Substitutions in a nanobody directed at a MerR-type domain

The target is an HTH merR-type domain-containing protein from Planctomycetota.

Target sequence: MRSKPIPSLLTPGRIADQLGVPLPRVLYILSTRPHIRPSARAGCLRLFNNEAVARIRHELNAIDARKGVPHEEQ

Starting nanobody, numbered sequentially along the chain: QVQLQESGGGLVQAGGSLRLSCAASGRTDSINYMGWFRQAPGKEREFVAAINIRSGRTNYADSVKGRFTISRDNAKNTVYLQMNSLKPEDTAVYYCAALVELSDDDYKMYWGQGTQVTVSS

Modelled complex:
């Protein structure tokens, strides 16, 4: 059996479920960070790869860290 | 194509309560979520609460769980944010947000103009 994974592609709703965050948070990131782009479209659906998911997680973590960390960054 | 009108902001003492309202109008049949974000001066707009319009499922930021409740008027495109046990840290402009499916794969966030909530100690 081959061990090489098939790339997974996710809709914004699946991304929200996978990250454990409400969909509006994911879409806030996608609307305000235009460099995070879909890898493909399946008809009407935007599909994102795991690198985009990681970028979304990173942006959410950065926002959450600013709330709980001293203001030396901002 | 969606307009959001917030109301209910104001000045309140710490420990007090306020209720915010947000009425959606226009092309509201494709709204998937409604909710609230807030923004203090010099900070990024942060998520507060949301409700899934179809399922009624709610989500809250950890900082407001147990103190804030989002609810929806069953027959209307209006949501409420009941804010109890308010703290000075809750001081911010509160923005209503609607997440709208405009066409197949095209989600858009609409924002209200914001309503100021100021919690004095």
């Amino acid at each position: 059996m081959r061990s090489k994974p098939i790339p997974s592609l996710l809709t914004p709703g699946r991304i929200a479920d996978q990250l454990g965050v409400p969909l509006p948070r994911v879409l806030y990131i996608l609307s305000t960070r235009p460099h995070i782009r879909p890898s493909a479209r399946a008809g009407c659906l935007r599909l994102f790869n795991n690198e985009a998911v990681a970028r979304i997680r990173h942006e959410l973590n950065a926002i959450d860290a600013r709330k709980g960390v001293p203001h030396e960054e901002q | 194509q969606v307009q959001l009108q917030e109301s209910g902001g104001g000045l309140v003492q710490a420990g007090g309560s306020l209720r915010l309202s947000c009425a959606a109008s226009g092309r509201t049949d494709s709204i998937n979520y409604m909710g609230w974000f807030r923004q203090a001066p010099g900070k990024e707009r942060e998520f507060v609460a949301a409700i899934n319009i179809r399922s009624g499922r709610t989500n809250y930021a950890d900082s407001v769980k147990g103190r804030f409740t989002i609810s929806r008027d069953n027959a209307k495109n209006t949501v409420y944010l009941q804010m109890n046990s308010l703290k000075p840290e809750d001081t911010a402009v509160y923005y209503c947000a609607a997440l709208v499916e405009l066409s197949d794969d095209d989600y858009k966030m609409y924002w209200g103009q914001g309503t100021q909530v100021t919690v004095s100690s």

All structures and binding outcomes here are computed predictions, with no measured affinity behind them.

The first mutant has tryptophan in place of Ile53, in the binder's CDR2, and predicted affinity rises. Neither side chain keeps in contact with the target, so the contacts do not explain the gain. This mutant becomes the parent sequence, the best design so far, from which mutants are made and against which they are judged.

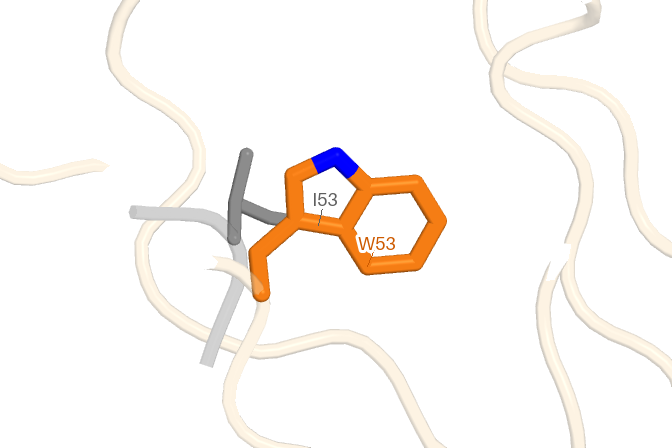
Tryptophan in place of Ile53, with no target residue close enough to draw; close-ups show old side chains in gray, new ones in orange and target residues in blue. Each close-up shows one of several predicted models, with close polar atoms joined by dashes; the text follows the consensus of the predictions, so the two can differ.

Isoleucine in place of Tyr33, in CDR1, is predicted to impair binding severely. The tyrosine rests against Leu23 and Pro24 on a target helix, whereas the mutant cannot be placed reliably. Nonpolar character alone is evidently not enough here, and the substitution is dropped.

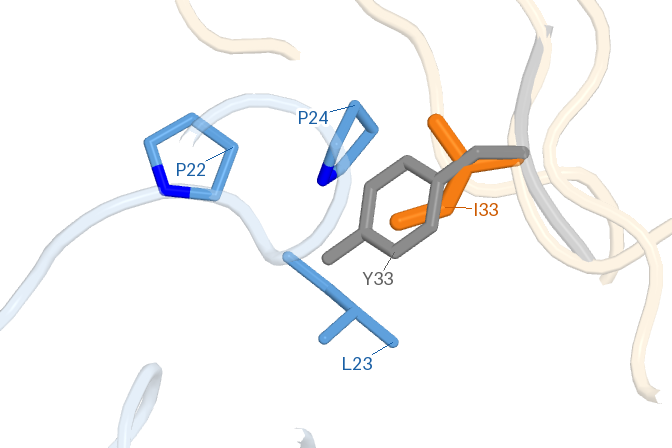
Isoleucine in place of Tyr33, overlaid on the parent's pose, with target Pro22, Leu23 and Pro24.

With asparagine in place of Tyr33 and tyrosine in place of Asp104, in CDR3, the modelled interaction gets stronger. Asn33 gives up target Leu23 but keeps Pro24. Tyr104 lies against target Leu45, which the aspartate only grazed, and the binder's Asp105 gains a hydrogen bond to the backbone of target Gly13. Neither substitution can be credited alone, and both enter the parent sequence.

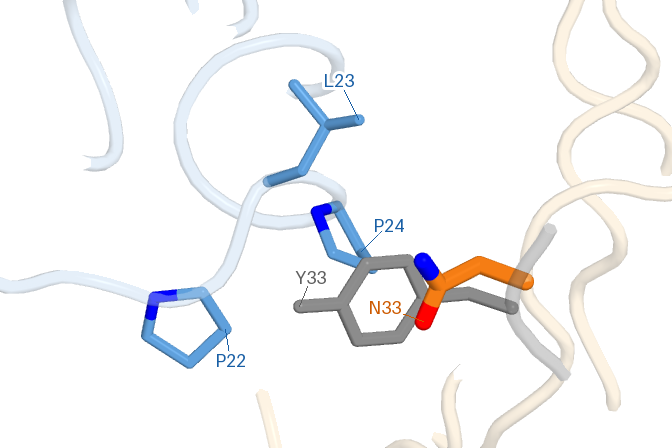
Asparagine in place of Tyr33, with target Pro22, Leu23 and Pro24.

Glutamate in place of Asp106, in CDR3, makes predicted affinity fall sharply. The aspartate sits against Cys44 in a target loop, and the mutant has no dependable binding mode. Since the charge is preserved, the extra methylene group may be what fits poorly. Asp106 stays.

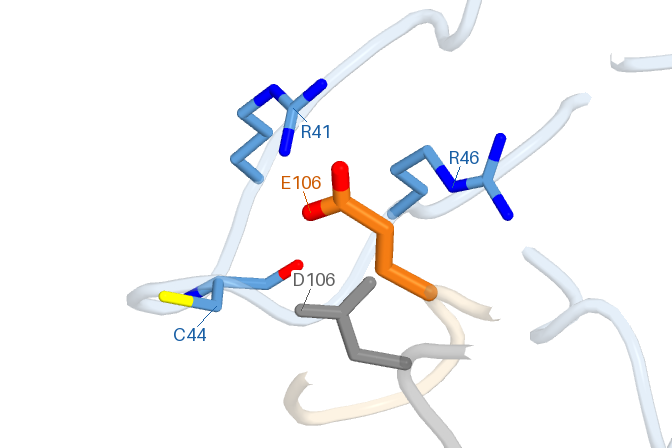
Glutamate in place of Asp106, overlaid on the parent's pose, with target Arg41, Cys44 and Arg46.

The next mutant carries leucine in place of Asn32, in CDR1, and methionine in place of Leu99, in CDR3. Its predicted affinity is lower. Position 32 loses a marginal contact with target Leu23, while Met99 keeps Pro24 and Leu27 but also lets go of Leu23. The binder's Asn33 slips off Pro24 as well. Thinner coverage of this nonpolar patch probably accounts for the loss, and neither substitution is kept.

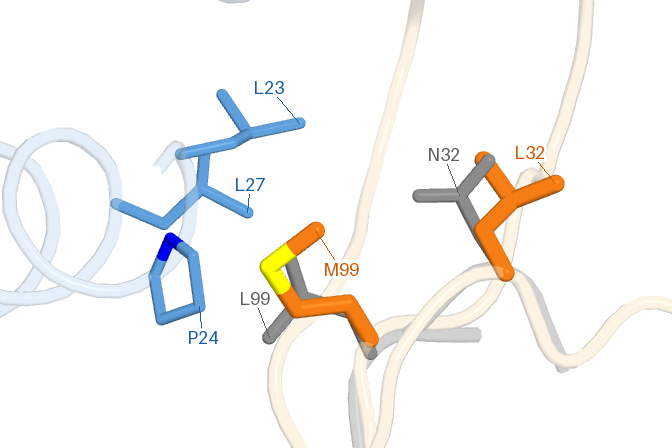
Leucine in place of Asn32 and methionine in place of Leu99, with target Leu23, Pro24 and Leu27.

When glutamine stands in place of Met109, in CDR3, the modelled interface deteriorates badly. The methionine covers target Pro24 and Leu27, and the mutant yields no trustworthy complex. Glutamine is similar in length, but its amide would lose contact with water and find no hydrogen-bond partner in these side chains. Met109 remains.

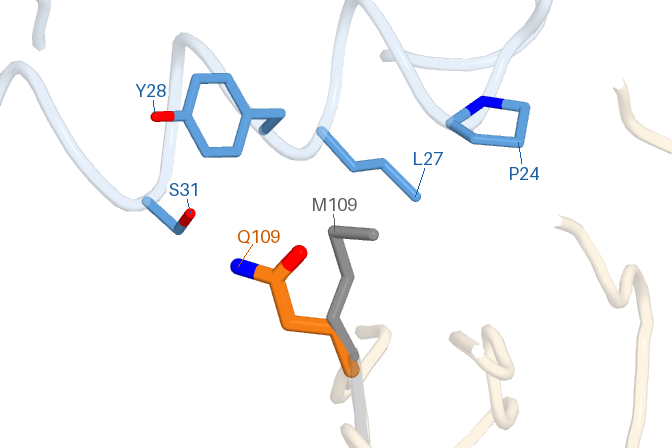
Glutamine in place of Met109, overlaid on the parent's pose, with target Pro24, Leu27, Tyr28 and Ser31.

Leucine in place of Asp106 gives a much weaker modelled interaction, with no well-defined placement to replace the parent's contact at target Cys44. Leucine branches like aspartate but lacks its charge. Taken with the glutamate mutant, this suggests that both size and chemistry matter, and the parent sequence stands.

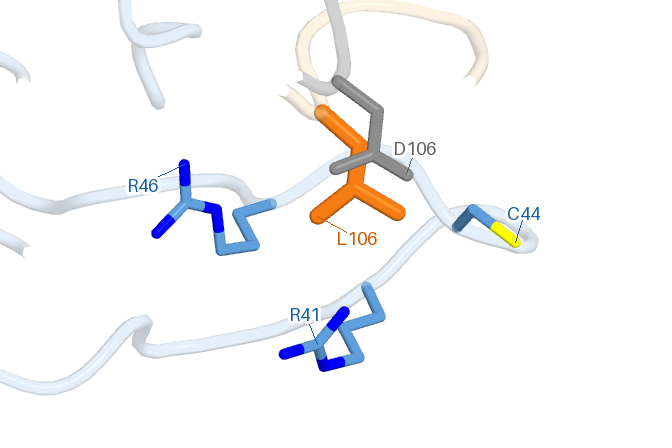
Leucine in place of Asp106, overlaid on the parent's pose, with target Arg41, Cys44 and Arg46.

Tyrosine in place of Asp106, together with asparagine in place of Met109, is predicted to impair binding greatly. The parent's contacts with target Cys44, Pro24 and Leu27 give way to an uncertain complex. One substitution trades a small acid for a bulky ring and the other brings an amide to a nonpolar surface. Either could be responsible, and both are discarded.

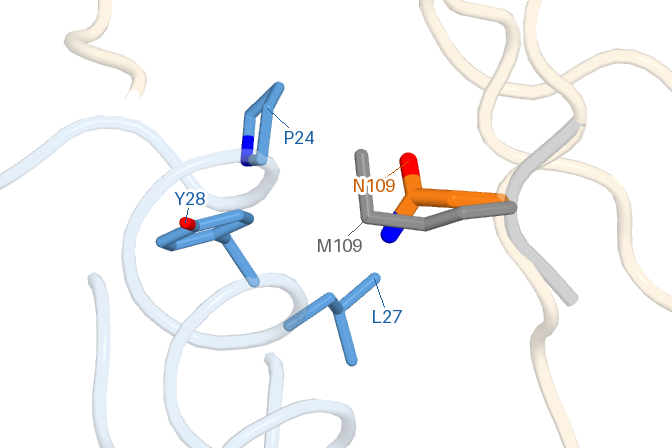
Asparagine in place of Met109, overlaid on the parent's pose, with target Pro24, Leu27 and Tyr28.

With phenylalanine in place of Ser103 and isoleucine in place of Tyr107, both in CDR3, predicted affinity is far lower. In the parent, Ser103 just brushes target Cys44, and Tyr107 spans Leu23 and Leu27. The mutant cannot be positioned with confidence. Crowding at 103 or lost reach at 107 might explain this, and neither change is retained.

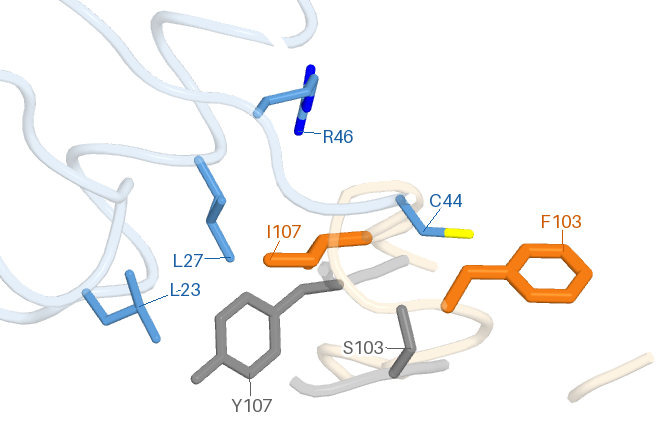
Phenylalanine in place of Ser103 and isoleucine in place of Tyr107, with target Leu23, Leu27, Cys44 and Arg46.

Glycine in place of Ala50, in CDR2, causes a steep fall in predicted affinity. The alanine only skims target Pro24, yet without its methyl group no reliable complex emerges. So light a contact hardly explains the loss, though glycine may loosen the binder's own backbone. Ala50 is kept.

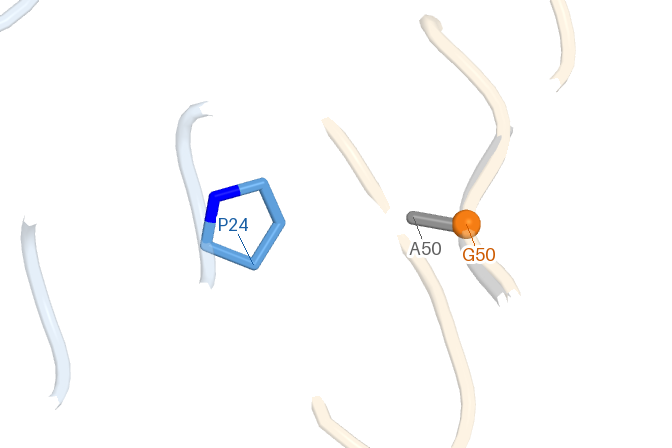
Glycine in place of Ala50, overlaid on the parent's pose, with target Pro24.

For glycine in place of Asp105, in CDR3, the modelled interaction gets much weaker. The aspartate hydrogen-bonds to target Thr11 and the Gly13 backbone, and lies against Thr11 and Leu45. Gly13 is near the start of a helix, where exposed backbone amides generally welcome a carboxylate. Glycine offers no such group, its binding mode is unresolved, and it is set aside.

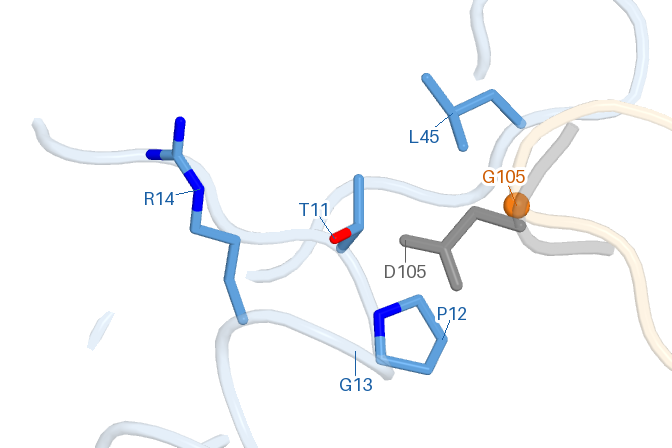
Glycine in place of Asp105, with target Thr11, Pro12, Gly13, Arg14 and Leu45.

Threonine in place of Tyr107 leaves predicted affinity much lower. It still meets target Leu27 but no longer reaches Leu23, and the binder's Tyr104 comes away from target Leu45. A short side chain seems unable to bridge the leucines, so Tyr107 stays.

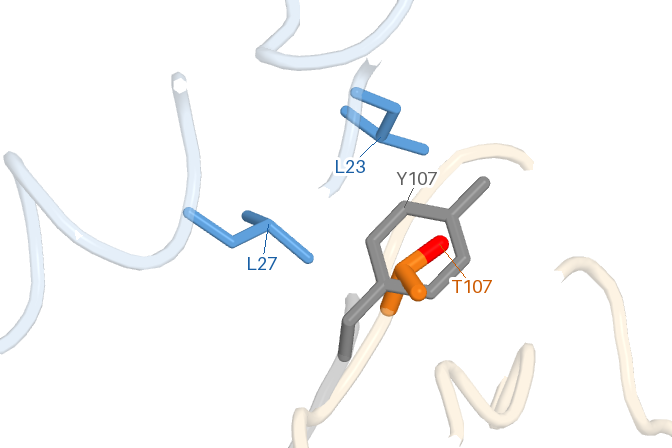
Threonine in place of Tyr107, with target Leu23 and Leu27.

With serine in place of Asp105, the modelled interface deteriorates markedly. The binder shifts on the target, the hydrogen bonds to Thr11 and Gly13 disappear, and the serine makes only glancing contact with Thr11 and Leu23. A hydroxyl apparently cannot do the anchoring work of the carboxylate, and the parent sequence is unchanged.

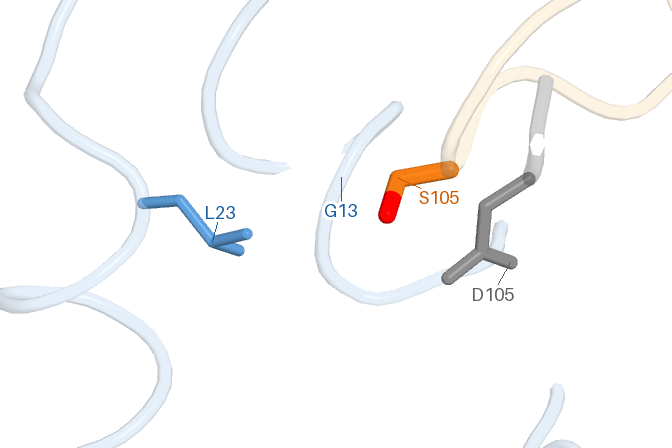
Serine in place of Asp105, with the parent overlaid on the mutant's pose and target Gly13 and Leu23 shown.

Another mutant combines asparagine in place of Tyr104 with methionine in place of Tyr107, and predicted affinity falls. Met107 preserves contact with target Leu23 and Leu27, but Asn104 only grazes Ala42, Cys44 and Leu45. The binder's Asp106 gains contact with target Leu45 and a salt bridge to Arg46, while Asp105 loses its hydrogen bonds to Thr11 and Gly13. The exchange appears unfavorable, and the pair is not adopted.

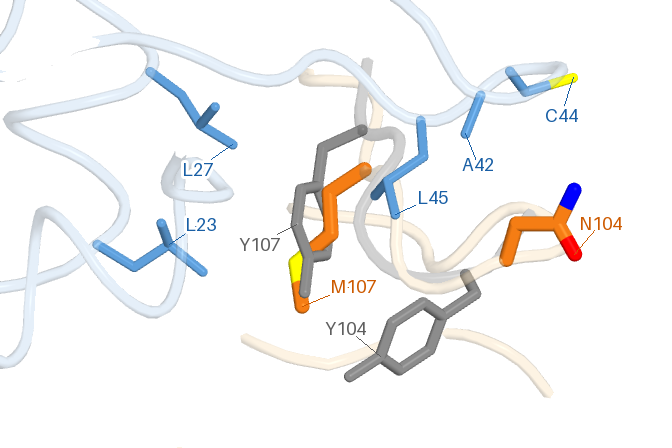
Asparagine in place of Tyr104 and methionine in place of Tyr107, with target Leu23, Leu27, Ala42, Cys44 and Leu45.

Tryptophan in place of Tyr104 leaves predicted affinity essentially unchanged. The larger ring touches target Leu45 more lightly than tyrosine does, which suggests that close packing here is dispensable. The parent sequence keeps Tyr104.

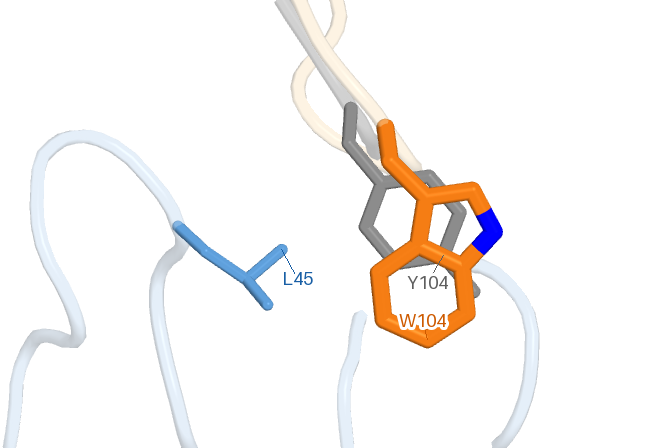
Tryptophan in place of Tyr104, with target Leu45.

Phenylalanine in place of Leu99 and isoleucine in place of Met109 are together predicted to impair binding heavily. The original side chains cover target Leu23, Pro24 and Leu27 between them. The mutant binds in a different modelled arrangement, with Phe99 against target Ala42, Leu45 and Leu47, and Ile109 faintly touching Leu9 and Leu47. Both replacements are nonpolar, so shape is the likelier problem. Neither goes forward.

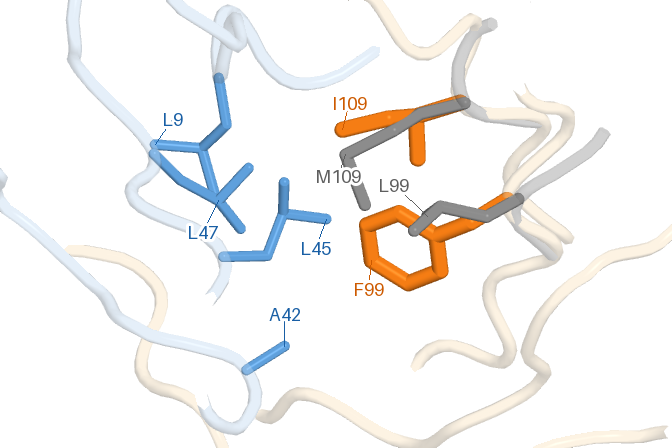
Phenylalanine in place of Leu99 and isoleucine in place of Met109, with the parent overlaid on the mutant's pose and target Leu9, Ala42, Leu45 and Leu47 shown.

Isoleucine in place of Leu102, in CDR3, makes predicted affinity rise substantially. The leucine has no persistent target contact, and the isoleucine only brushes Cys44. Elsewhere, the binder's Phe47 and Ala50 settle against target Pro24 and Ser103 against Cys44, although Tyr104 leaves Leu45. Branching closer to the backbone may reshape the loop and seat the whole binder better. This mutant becomes the parent sequence.

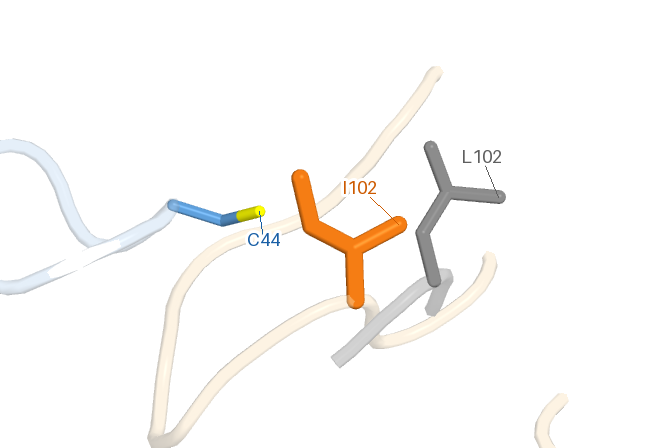
Isoleucine in place of Leu102, with target Cys44.

With serine in place of Asp106, the modelled interaction gets far weaker. In the current parent, the aspartate nestles against target Pro12, Leu45 and Arg46, forming a salt bridge with Arg46 and a hydrogen bond to its backbone. Serine holds none of these contacts. The binder shifts, and its Phe47, Ala50 and Ser103 lose their newly gained packing. The short acid appears to fix the binder's position, and it is retained.

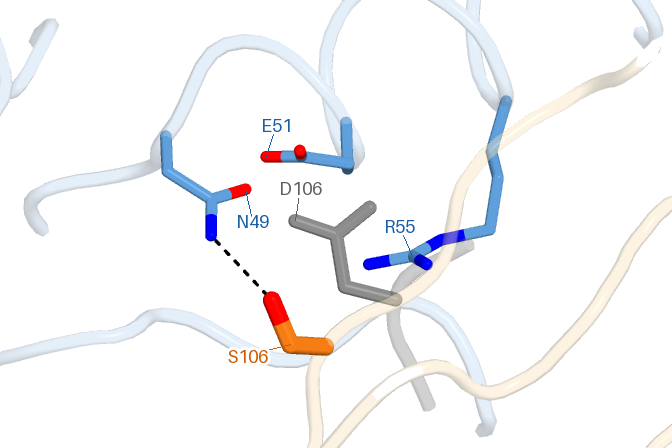
Serine in place of Asp106, with the parent overlaid on the mutant's pose and target Asn49, Glu51 and Arg55 shown.

The best design overall carries Asn33, Trp53, Ile102 and Tyr104. Its predicted affinity is far higher than that of the starting nanobody, and its interface is modelled with confidence.

Final sequence: QVQLQESGGGLVQAGGSLRLSCAASGRTDSINNMGWFRQAPGKEREFVAAINWRSGRTNYADSVKGRFTISRDNAKNTVYLQMNSLKPEDTAVYYCAALVEISYDDYKMYWGQGTQVTVSS

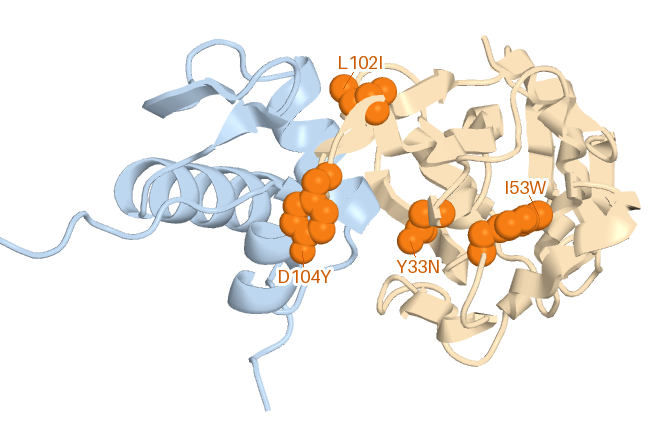
The final complex, with the target in pale blue, the binder in pale orange and side chains that differ from the start as orange spheres.

For this target, the predictions favor nonpolar cover over the helix bearing Leu23, Pro24, Leu27 and Tyr28. The binder's Leu99, Tyr107 and Met109 supply it, supported by Asn33 and Ala50. They also favor aspartate at binder position 105, hydrogen-bonding to target Thr11, Gly13 and Arg14, and at 106, pairing with target Arg46. Isoleucine at 102 and tryptophan at 53 are preferred despite little or no direct contact, while 104 accepts tyrosine or tryptophan.

The binder's framework adds contacts that no mutant tests. Phe37, Arg45 and Trp111 meet target Tyr28, and Phe47 meets Pro22, Pro24 and Arg25. Binder Glu44 pairs with target Arg33 and Arg66, and Glu46 with Lys67.

The predictions disfavor replacing either CDR3 aspartate, even with glutamate at 106. They also argue against a short side chain at 107, an amide at 109, isoleucine at 33 and glycine at 50.